The target is the chemotaxis protein CheY from Cupriavidus, and the sequence used here may represent a single domain of it. The site lies toward the N-terminal end of the chain, where a helix bearing acidic side chains runs beside a largely hydrophobic strand, with a loop tyrosine close by.

Target sequence: MVAVIDDDPTIVESISDLLASVGHATLCFATATALLECPYLDAIACLISDIRMPVINGWQLAAILQQRRPGLQVVLMTAHDPAECGTHALPPDSVRILRKPFEAQQLLSAVEHAIGSRR

The binder is a nanobody (VHH) with this starting sequence: QVQLVESGGGLVQVGGSLRLSCVVSGSFFRHSLMGWYRQAPGKRREMVADIFNNGLIVYAGSVKGRFTISRDNAKKTSYLQMNNVKPEDTGVYYCRLQYGDGYWGQGTQVTVSS

Predicted starting complex, target first:
Amino acid sequence: MVAVIDDDPTIVESISDLLASVGHATLCFATATALLECPYLDAIACLISDIRMPVINGWQLAAILQQRRPGLQVVLMTAHDPAECGTHALPPDSVRILRKPFEAQQLLSAVEHAIGSRR
Amino acid sequence: QVQLVESGGGLVQVGGSLRLSCVVSGSFFRHSLMGWYRQAPGKRREMVADIFNNGLIVYAGSVKGRFTISRDNAKKTSYLQMNNVKPEDTGVYYCRLQYGDGYWGQGTQVTVSS
């Protein structure tokens, strides 16, 4: 099961359609808080999240999930913002970065690699 | 704005059957987890069944084997088939669409007479 968080519904819908086409169940959220309150959080194998979000951003969410769900794999989407690139710490092995704009193959490869790494 | 309208509630005898429908207007139906919840008098709202966008289904233990959830994406409709109903199934049944923060219908009353 793959969770998707972005405040742009067009992006969420496109990602959901792509993942469903290869057989993944998806859960779509507008915020990190909605994901954290989701009853299916323990069934999520991979999270695709925007970095820029209000209240809890993608980096903060990844840190929360690393403690709460250490096996959960995270793909963070970035728009090449210099402020985002100033984050500094190397991401953990469970966190991957996907730069916008990206092609469908880049997203599928990131998700499939993330799910494969859970083992 | 997404709106959900439940229908099909009413009075049903113990051991009987009832089918609830939830019609969704607006966007997001195809991409969303659809759910049915219920609230008995004096109790908290509880999950009854969820159906995912890929067709995966989860039931509450109390209804498994008796209730069936389904969806029709062309009609933007979710169904709850309630078979072999029990007095404990009495309550208000709510449809839920899980997209973003989630959306709820107004509810439909189901009353099981003994």

Residues are numbered sequentially along each chain, not by an antibody scheme. Every structure and binding outcome described here is computed, and none is measured.

In the starting design, CDR1 faces the helix: binder F28 rests on target P9, and binder R30 forms a salt bridge with target D17. CDR2 covers the strand and target Y40, while CDR3 meets target V12 and C28.

## Variant 1: H31Y

H31Y in CDR1 gives a poorer predicted binder than the starting design. The histidine lies against target E13 and S16 and hydrogen-bonds to D17. The variant cannot be placed reliably on the target, but a larger, neutral ring plausibly suits this acidic surface less well.

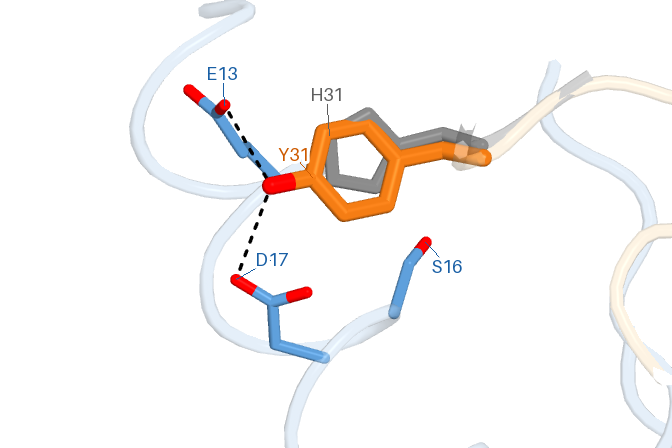
H31Y is shown beside target E13, S16 and D17, with the old side chain in gray, the new one in orange and target residues in blue. These views use one predicted model apiece and draw its polar contacts as dashes; the text follows the consensus of the predictions, so the two can differ.

## Variant 2: N54W

The predicted effect of N54W in CDR2 is strongly negative. The asparagine sits against target A25, whereas the tryptophan variant has no dependable binding geometry. An indole may simply be too bulky for this spot.

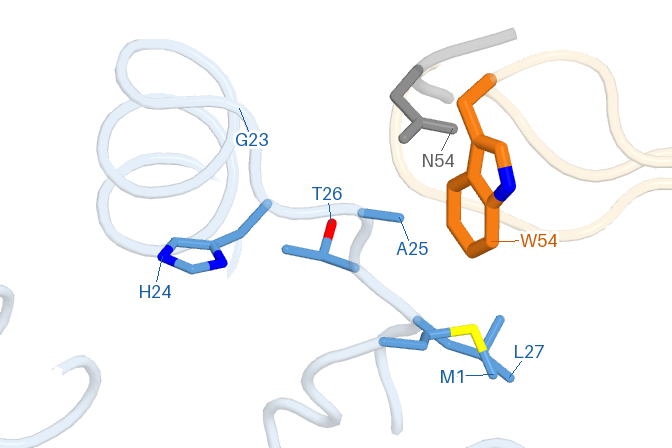
N54W is shown with target M1 and G23 through L27.

## Variant 3: V58L

V58L in CDR2 is predicted to destabilize the complex. The valine only grazes target Y40, and the leucine's placement is uncertain, so the contacts explain little. Moving the branch point away from the backbone may disturb the local fit.

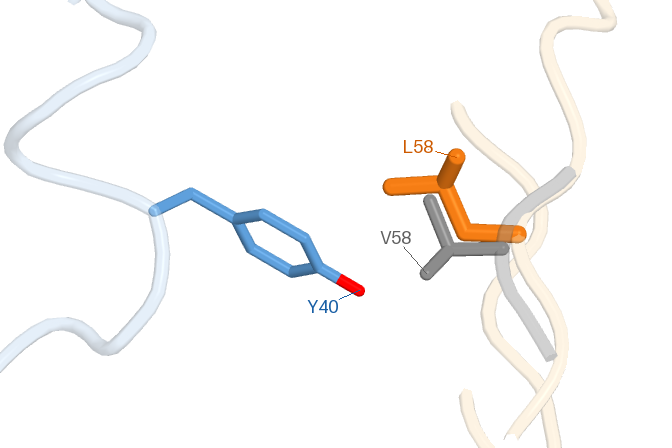
V58L appears next to target Y40.

## Variant 4: F28E and H31R

Together, F28E and H31R in CDR1 give a better predicted binder, which becomes the best design so far. R31 lies along target E13 and D17, replacing the histidine's hydrogen bond to D17 with a salt bridge. E28 gives up the phenylalanine's contact with target P9 and brings a like charge near E13.

In CDR3, Q98 now reaches target F29, and G100 gains a backbone hydrogen bond with target A30. The salt bridge looks favorable and the neighboring acids do not, but this variant cannot separate the two changes.

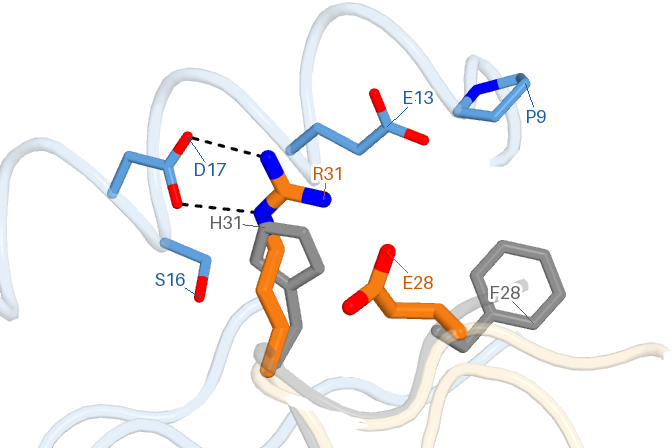
F28E and H31R are shown with target P9, E13, S16 and D17.

## Variant 5: V58Y and G100S

With V58Y and G100S, the nanobody is expected to be a much weaker binder. In the best design so far, V58 contacts target Y40, and G100 pairs its backbone with those of target C28 and A30. No reliable arrangement emerges for the variant, and either change could be responsible.

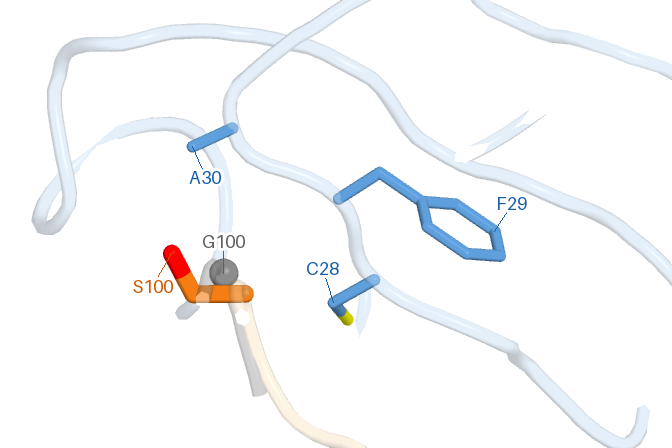
G100S is shown beside target C28, F29 and A30.

## Variant 6: G100M

G100M in CDR3 is predicted to stabilize the complex and is carried forward. The backbone hydrogen bonds with target C28 and A30 persist, while the new side chain settles against target D7, P9, V12 and A30. Flexible and nonpolar, methionine probably covers surface that glycine leaves bare without straining the backbone pairing.

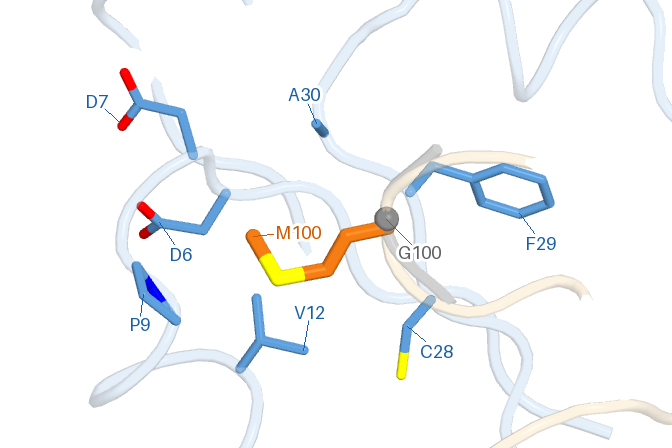
G100M appears among target D6, D7, P9, V12 and C28 through A30.

## Variant 7: N53Q

N53Q in CDR2 yields a poorer predicted binder. The asparagine hydrogen-bonds to the backbone of target T26. Glutamine keeps that bond, adds others to the H24 backbone and T26 side chain, and lies against A25 and T26. These richer contacts do not explain the result, although ordering a longer side chain may carry a cost.

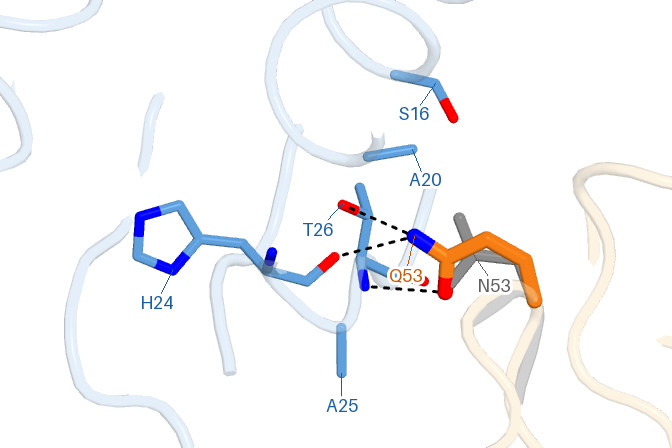
N53Q is shown with target S16, A20, H24, A25 and T26.

## Variant 8: D50I and M100W

Combining D50I and M100W has a strongly negative predicted effect. Isoleucine cannot reproduce the hydrogen bond from binder D50 to target Y40, and a rigid tryptophan may not fit where methionine lies between target V12 and A30. Without a trustworthy model of this complex, neither explanation can be singled out.

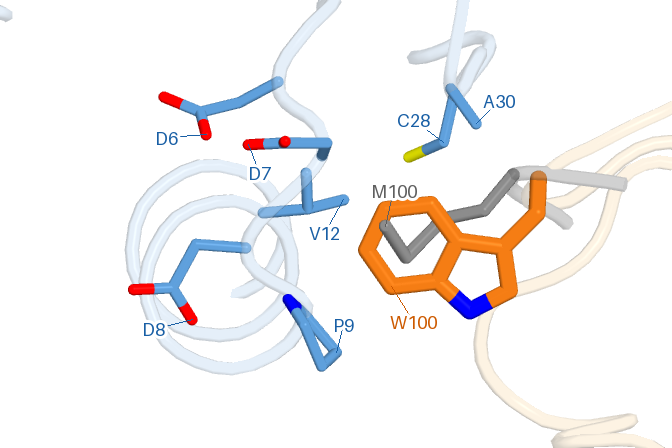
M100W is shown with target D6 through P9, V12, C28 and A30.

## Variant 9: N54S

N54S leaves predicted binding essentially unchanged and is not retained. Serine contacts target A25 just as asparagine does. Set beside the tryptophan result, this suggests that a small polar side chain is sufficient here.

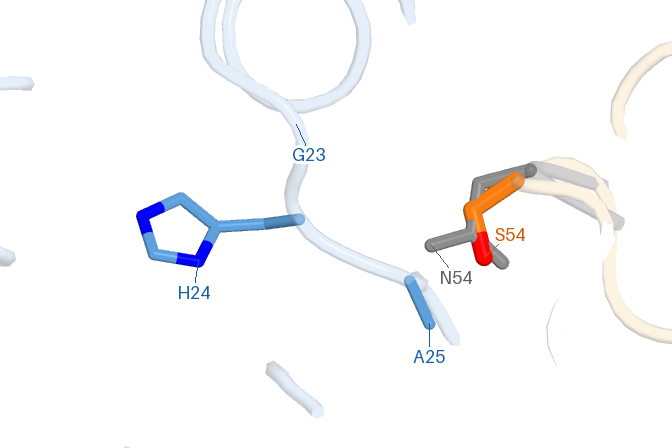
N54S appears beside target G23, H24 and A25.

## Variant 10: G102S

With G102S in CDR3, the nanobody is expected to be a stronger binder, and the change joins the best design so far. Neither residue holds a lasting contact with the target, and binder M100 loses its contact with target P9. The interface therefore does not account for the gain. Replacing glycine might restrain the loop in a useful conformation.

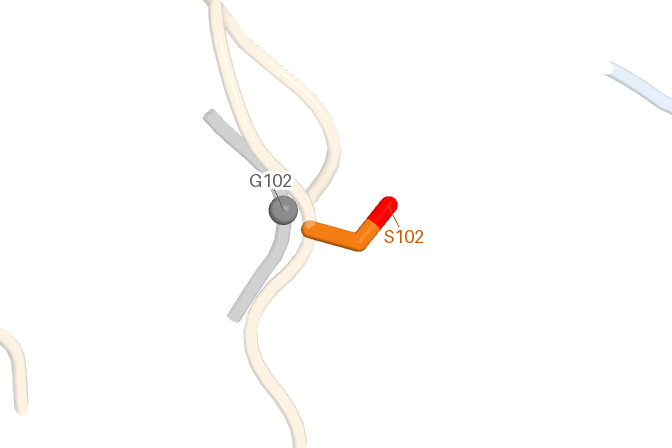
G102S is shown with no target residue near enough to draw.

## Variant 11: I57T

The predicted effect of I57T in CDR2 is roughly neutral, and isoleucine stays. Neither side chain engages the target consistently, which probably explains why a more polar residue is tolerated.

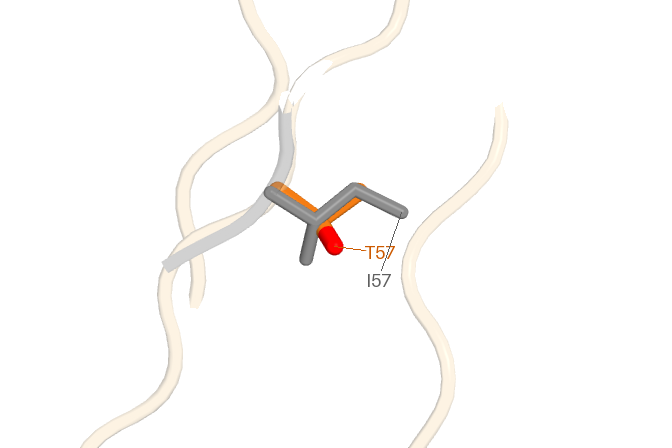
I57T appears alone, as no target residue lies close by.

## Variant 12: M100S

M100S produces a much poorer predicted binder. Methionine's packing against target D7, V12, F29 and A30 disappears, as does the backbone hydrogen bond with A30, leaving only the bond with C28. Binder Q98 also loses target F29. The long nonpolar side chain thus seems both to bury surface and to keep the surrounding loop seated.

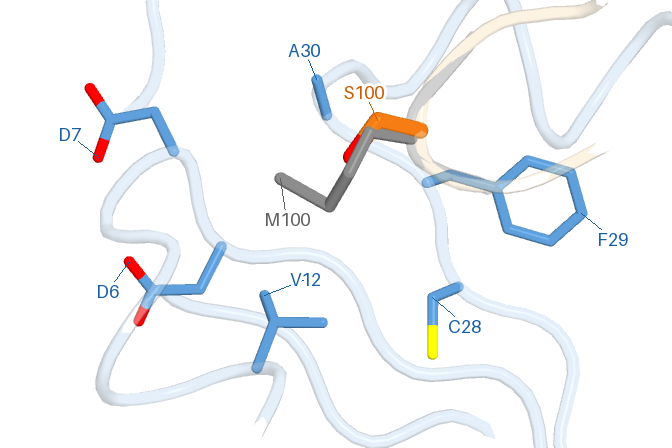
M100S is shown with target D6, D7, V12 and C28 through A30.

## Variant 13: F52N

F52N in CDR2 is predicted to destabilize the complex greatly. The phenylalanine spans target M1, A25, L27 and Y40, whereas asparagine reaches only M1 and A25. Binder N54 and V58 also lose their respective contacts with target H24 and Y40. New hydrogen bonds, from binder Y37 to target Y40 and binder N53 to target T26, apparently cannot replace the ring's hydrophobic burial.

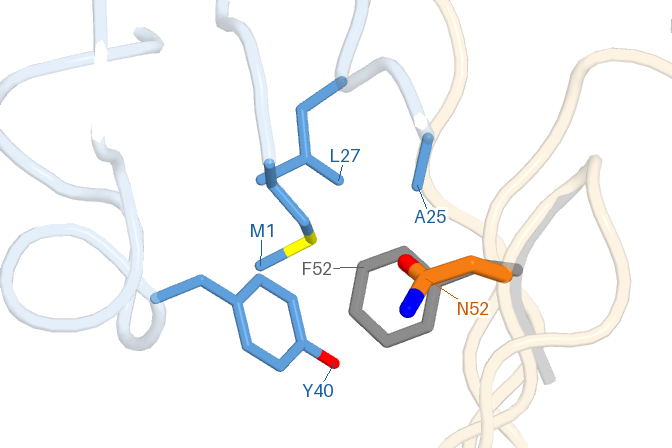
F52N is shown against target M1, A25, L27 and Y40.

## Variant 14: V58I

V58I gives a comparable predicted binder, so valine remains. Both side chains rest against target Y40. Unlike the leucine tried in the starting design, isoleucine shares valine's branching at the beta carbon, which may preserve the fit.

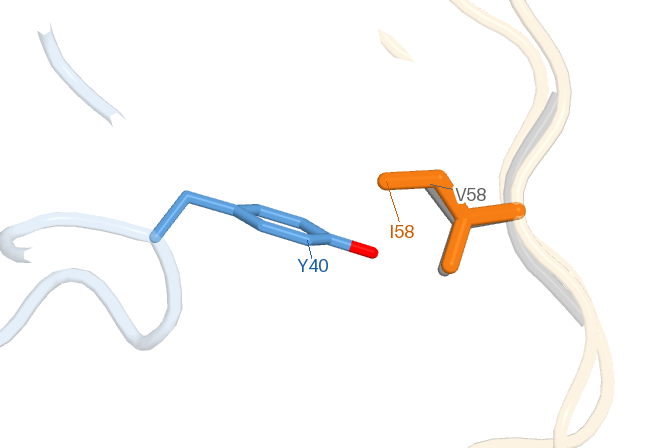
V58I is shown beside target Y40.

## Variant 15: F52P

The F52P variant is expected to be a far weaker binder. Of the ring's target partners, proline retains only A25. Binder N54 lets go of target G23 and H24, and binder V58 leaves target Y40. Binder L33, Y37 and R96 instead meet target M1, Y40 and P39, respectively. This pattern suggests a shifted interface, perhaps because proline both removes the aromatic surface and constrains the backbone.

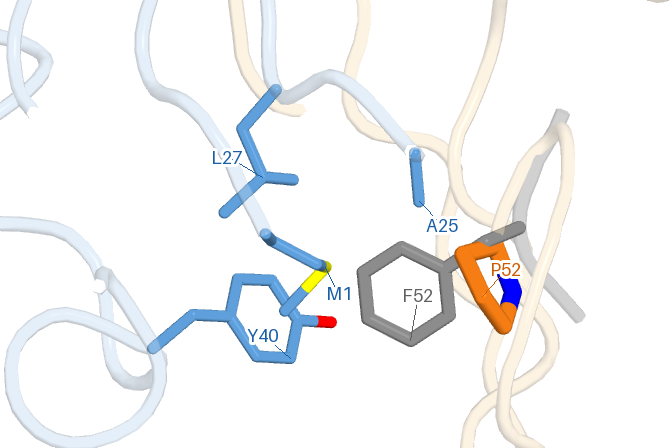
F52P appears with target M1, A25, L27 and Y40.

## Variant 16: F52V

F52V has a negative predicted effect. Valine merely brushes target A25, T26 and L27. Binder N53 and N54 lose their hydrogen bonds to the target backbone, and N54 also parts from target H24. Binder L56 now contacts target M1 and Y40, possibly standing in for some of the missing ring, and binder M100 regains target P9.

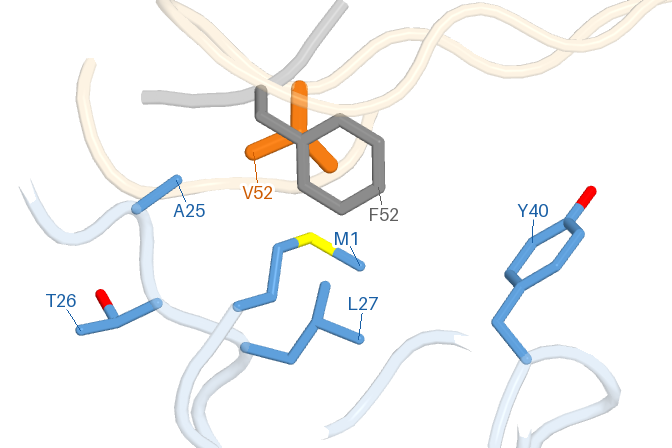
F52V is shown with target M1, A25, T26, L27 and Y40.

## Variant 17: F52I

F52I makes the nanobody a much poorer predicted binder. Isoleucine keeps target M1 and L27 but misses A25 and Y40, and binder N54 loses target G23 and H24. Binder N53 gains a hydrogen bond to target T26, and binder M100 touches target P9. Hydrophobicity alone appears insufficient at position 52, where the breadth of a flat ring probably matters.

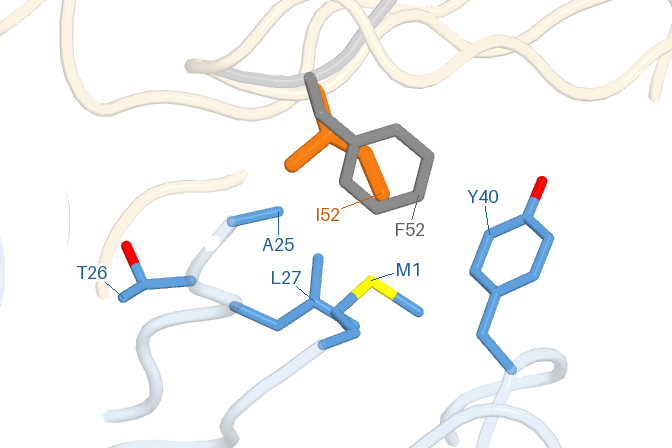
F52I appears among target M1, A25, T26, L27 and Y40.

## Variant 18: R31S

R31S is predicted to destabilize the complex. Serine hydrogen-bonds to target S16 and D17 but surrenders arginine's salt bridge with D17 and its packing against E13. Added contacts from binder N53 to target T26 and binder M100 to target P9 do not make up the difference. Since only position 31 changes, the result supports a role for arginine's charge and reach.

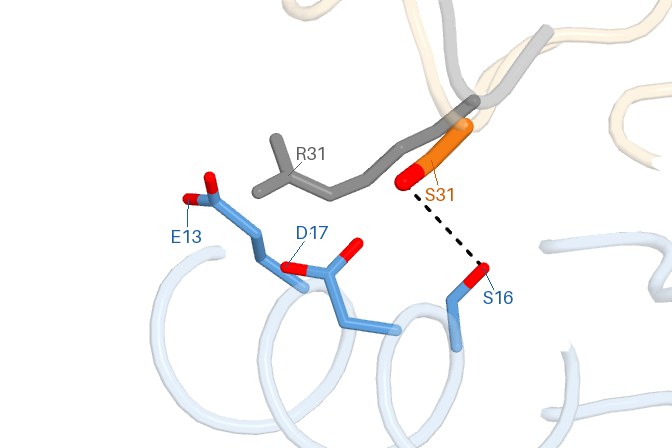
R31S is shown beside target E13, S16 and D17.

## Variant 19: L56Q and I57T

L56Q and I57T together make little difference to predicted binding, and neither is kept. Leucine only skims target M1 and A25, glutamine skims A25 alone, and position 57 still has no persistent partner. Both positions seem peripheral enough to accept polar side chains.

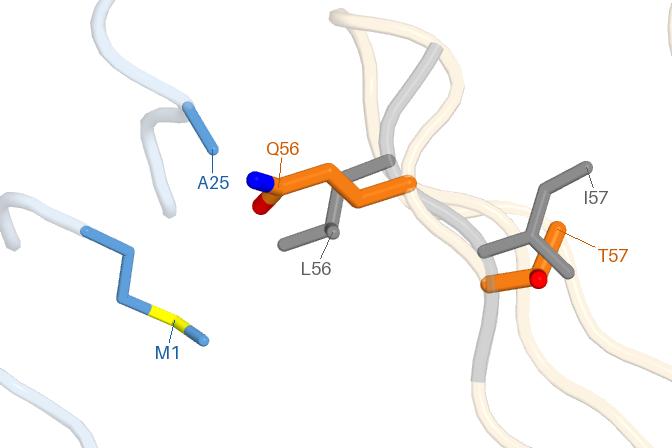
L56Q and I57T are shown near target M1 and A25.

## The resulting design and its interface

The best design overall carries F28E, H31R, G100M and G102S. It is a far better predicted binder than the starting design, and its interface is modelled with confidence.

Final sequence: QVQLVESGGGLVQVGGSLRLSCVVSGSEFRRSLMGWYRQAPGKRREMVADIFNNGLIVYAGSVKGRFTISRDNAKKTSYLQMNNVKPEDTGVYYCRLQYMDSYWGQGTQVTVSS

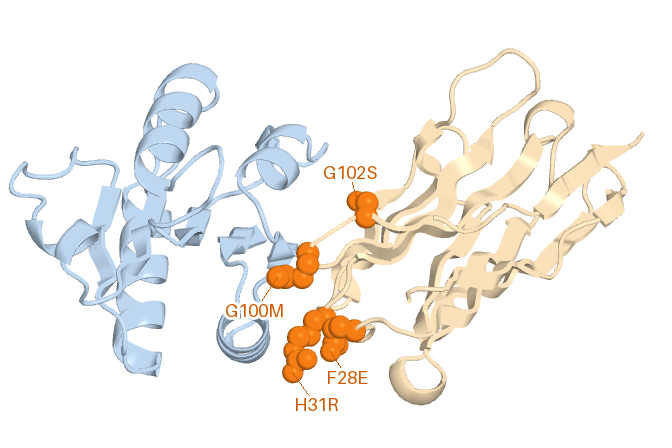
The whole final complex is shown with the target in pale blue, the binder in pale orange and the side chains that differ from the start as orange spheres.

The predictions favor a binder that covers the target's nonpolar surface and pairs with its strand. Binder position 52 does best with phenylalanine, spread across target M1, A25, L27 and Y40. Position 100 does best with a long, flexible methionine that packs near target V12 while its backbone bonds to C28 and A30. Facing the acidic helix, arginine is favored at binder position 31, joining R30 in salt bridges to target D17. Serine is preferred to glycine at binder position 102 for no evident contact reason, and the contribution of E28 is never isolated.

Around this core, the predictions favor asparagine at binder position 53, a small polar residue at 54, and valine or isoleucine at 58. Binder L33, D50, Q98 and Y99 also line the interface but are not tested individually, while positions 56 and 57 tolerate the polar changes tried. The changes to avoid are shrinking residue 31, 52 or 100, placing tyrosine at 31 or a bulky ring at 54, and trading hydrophobic packing for extra hydrogen bonds.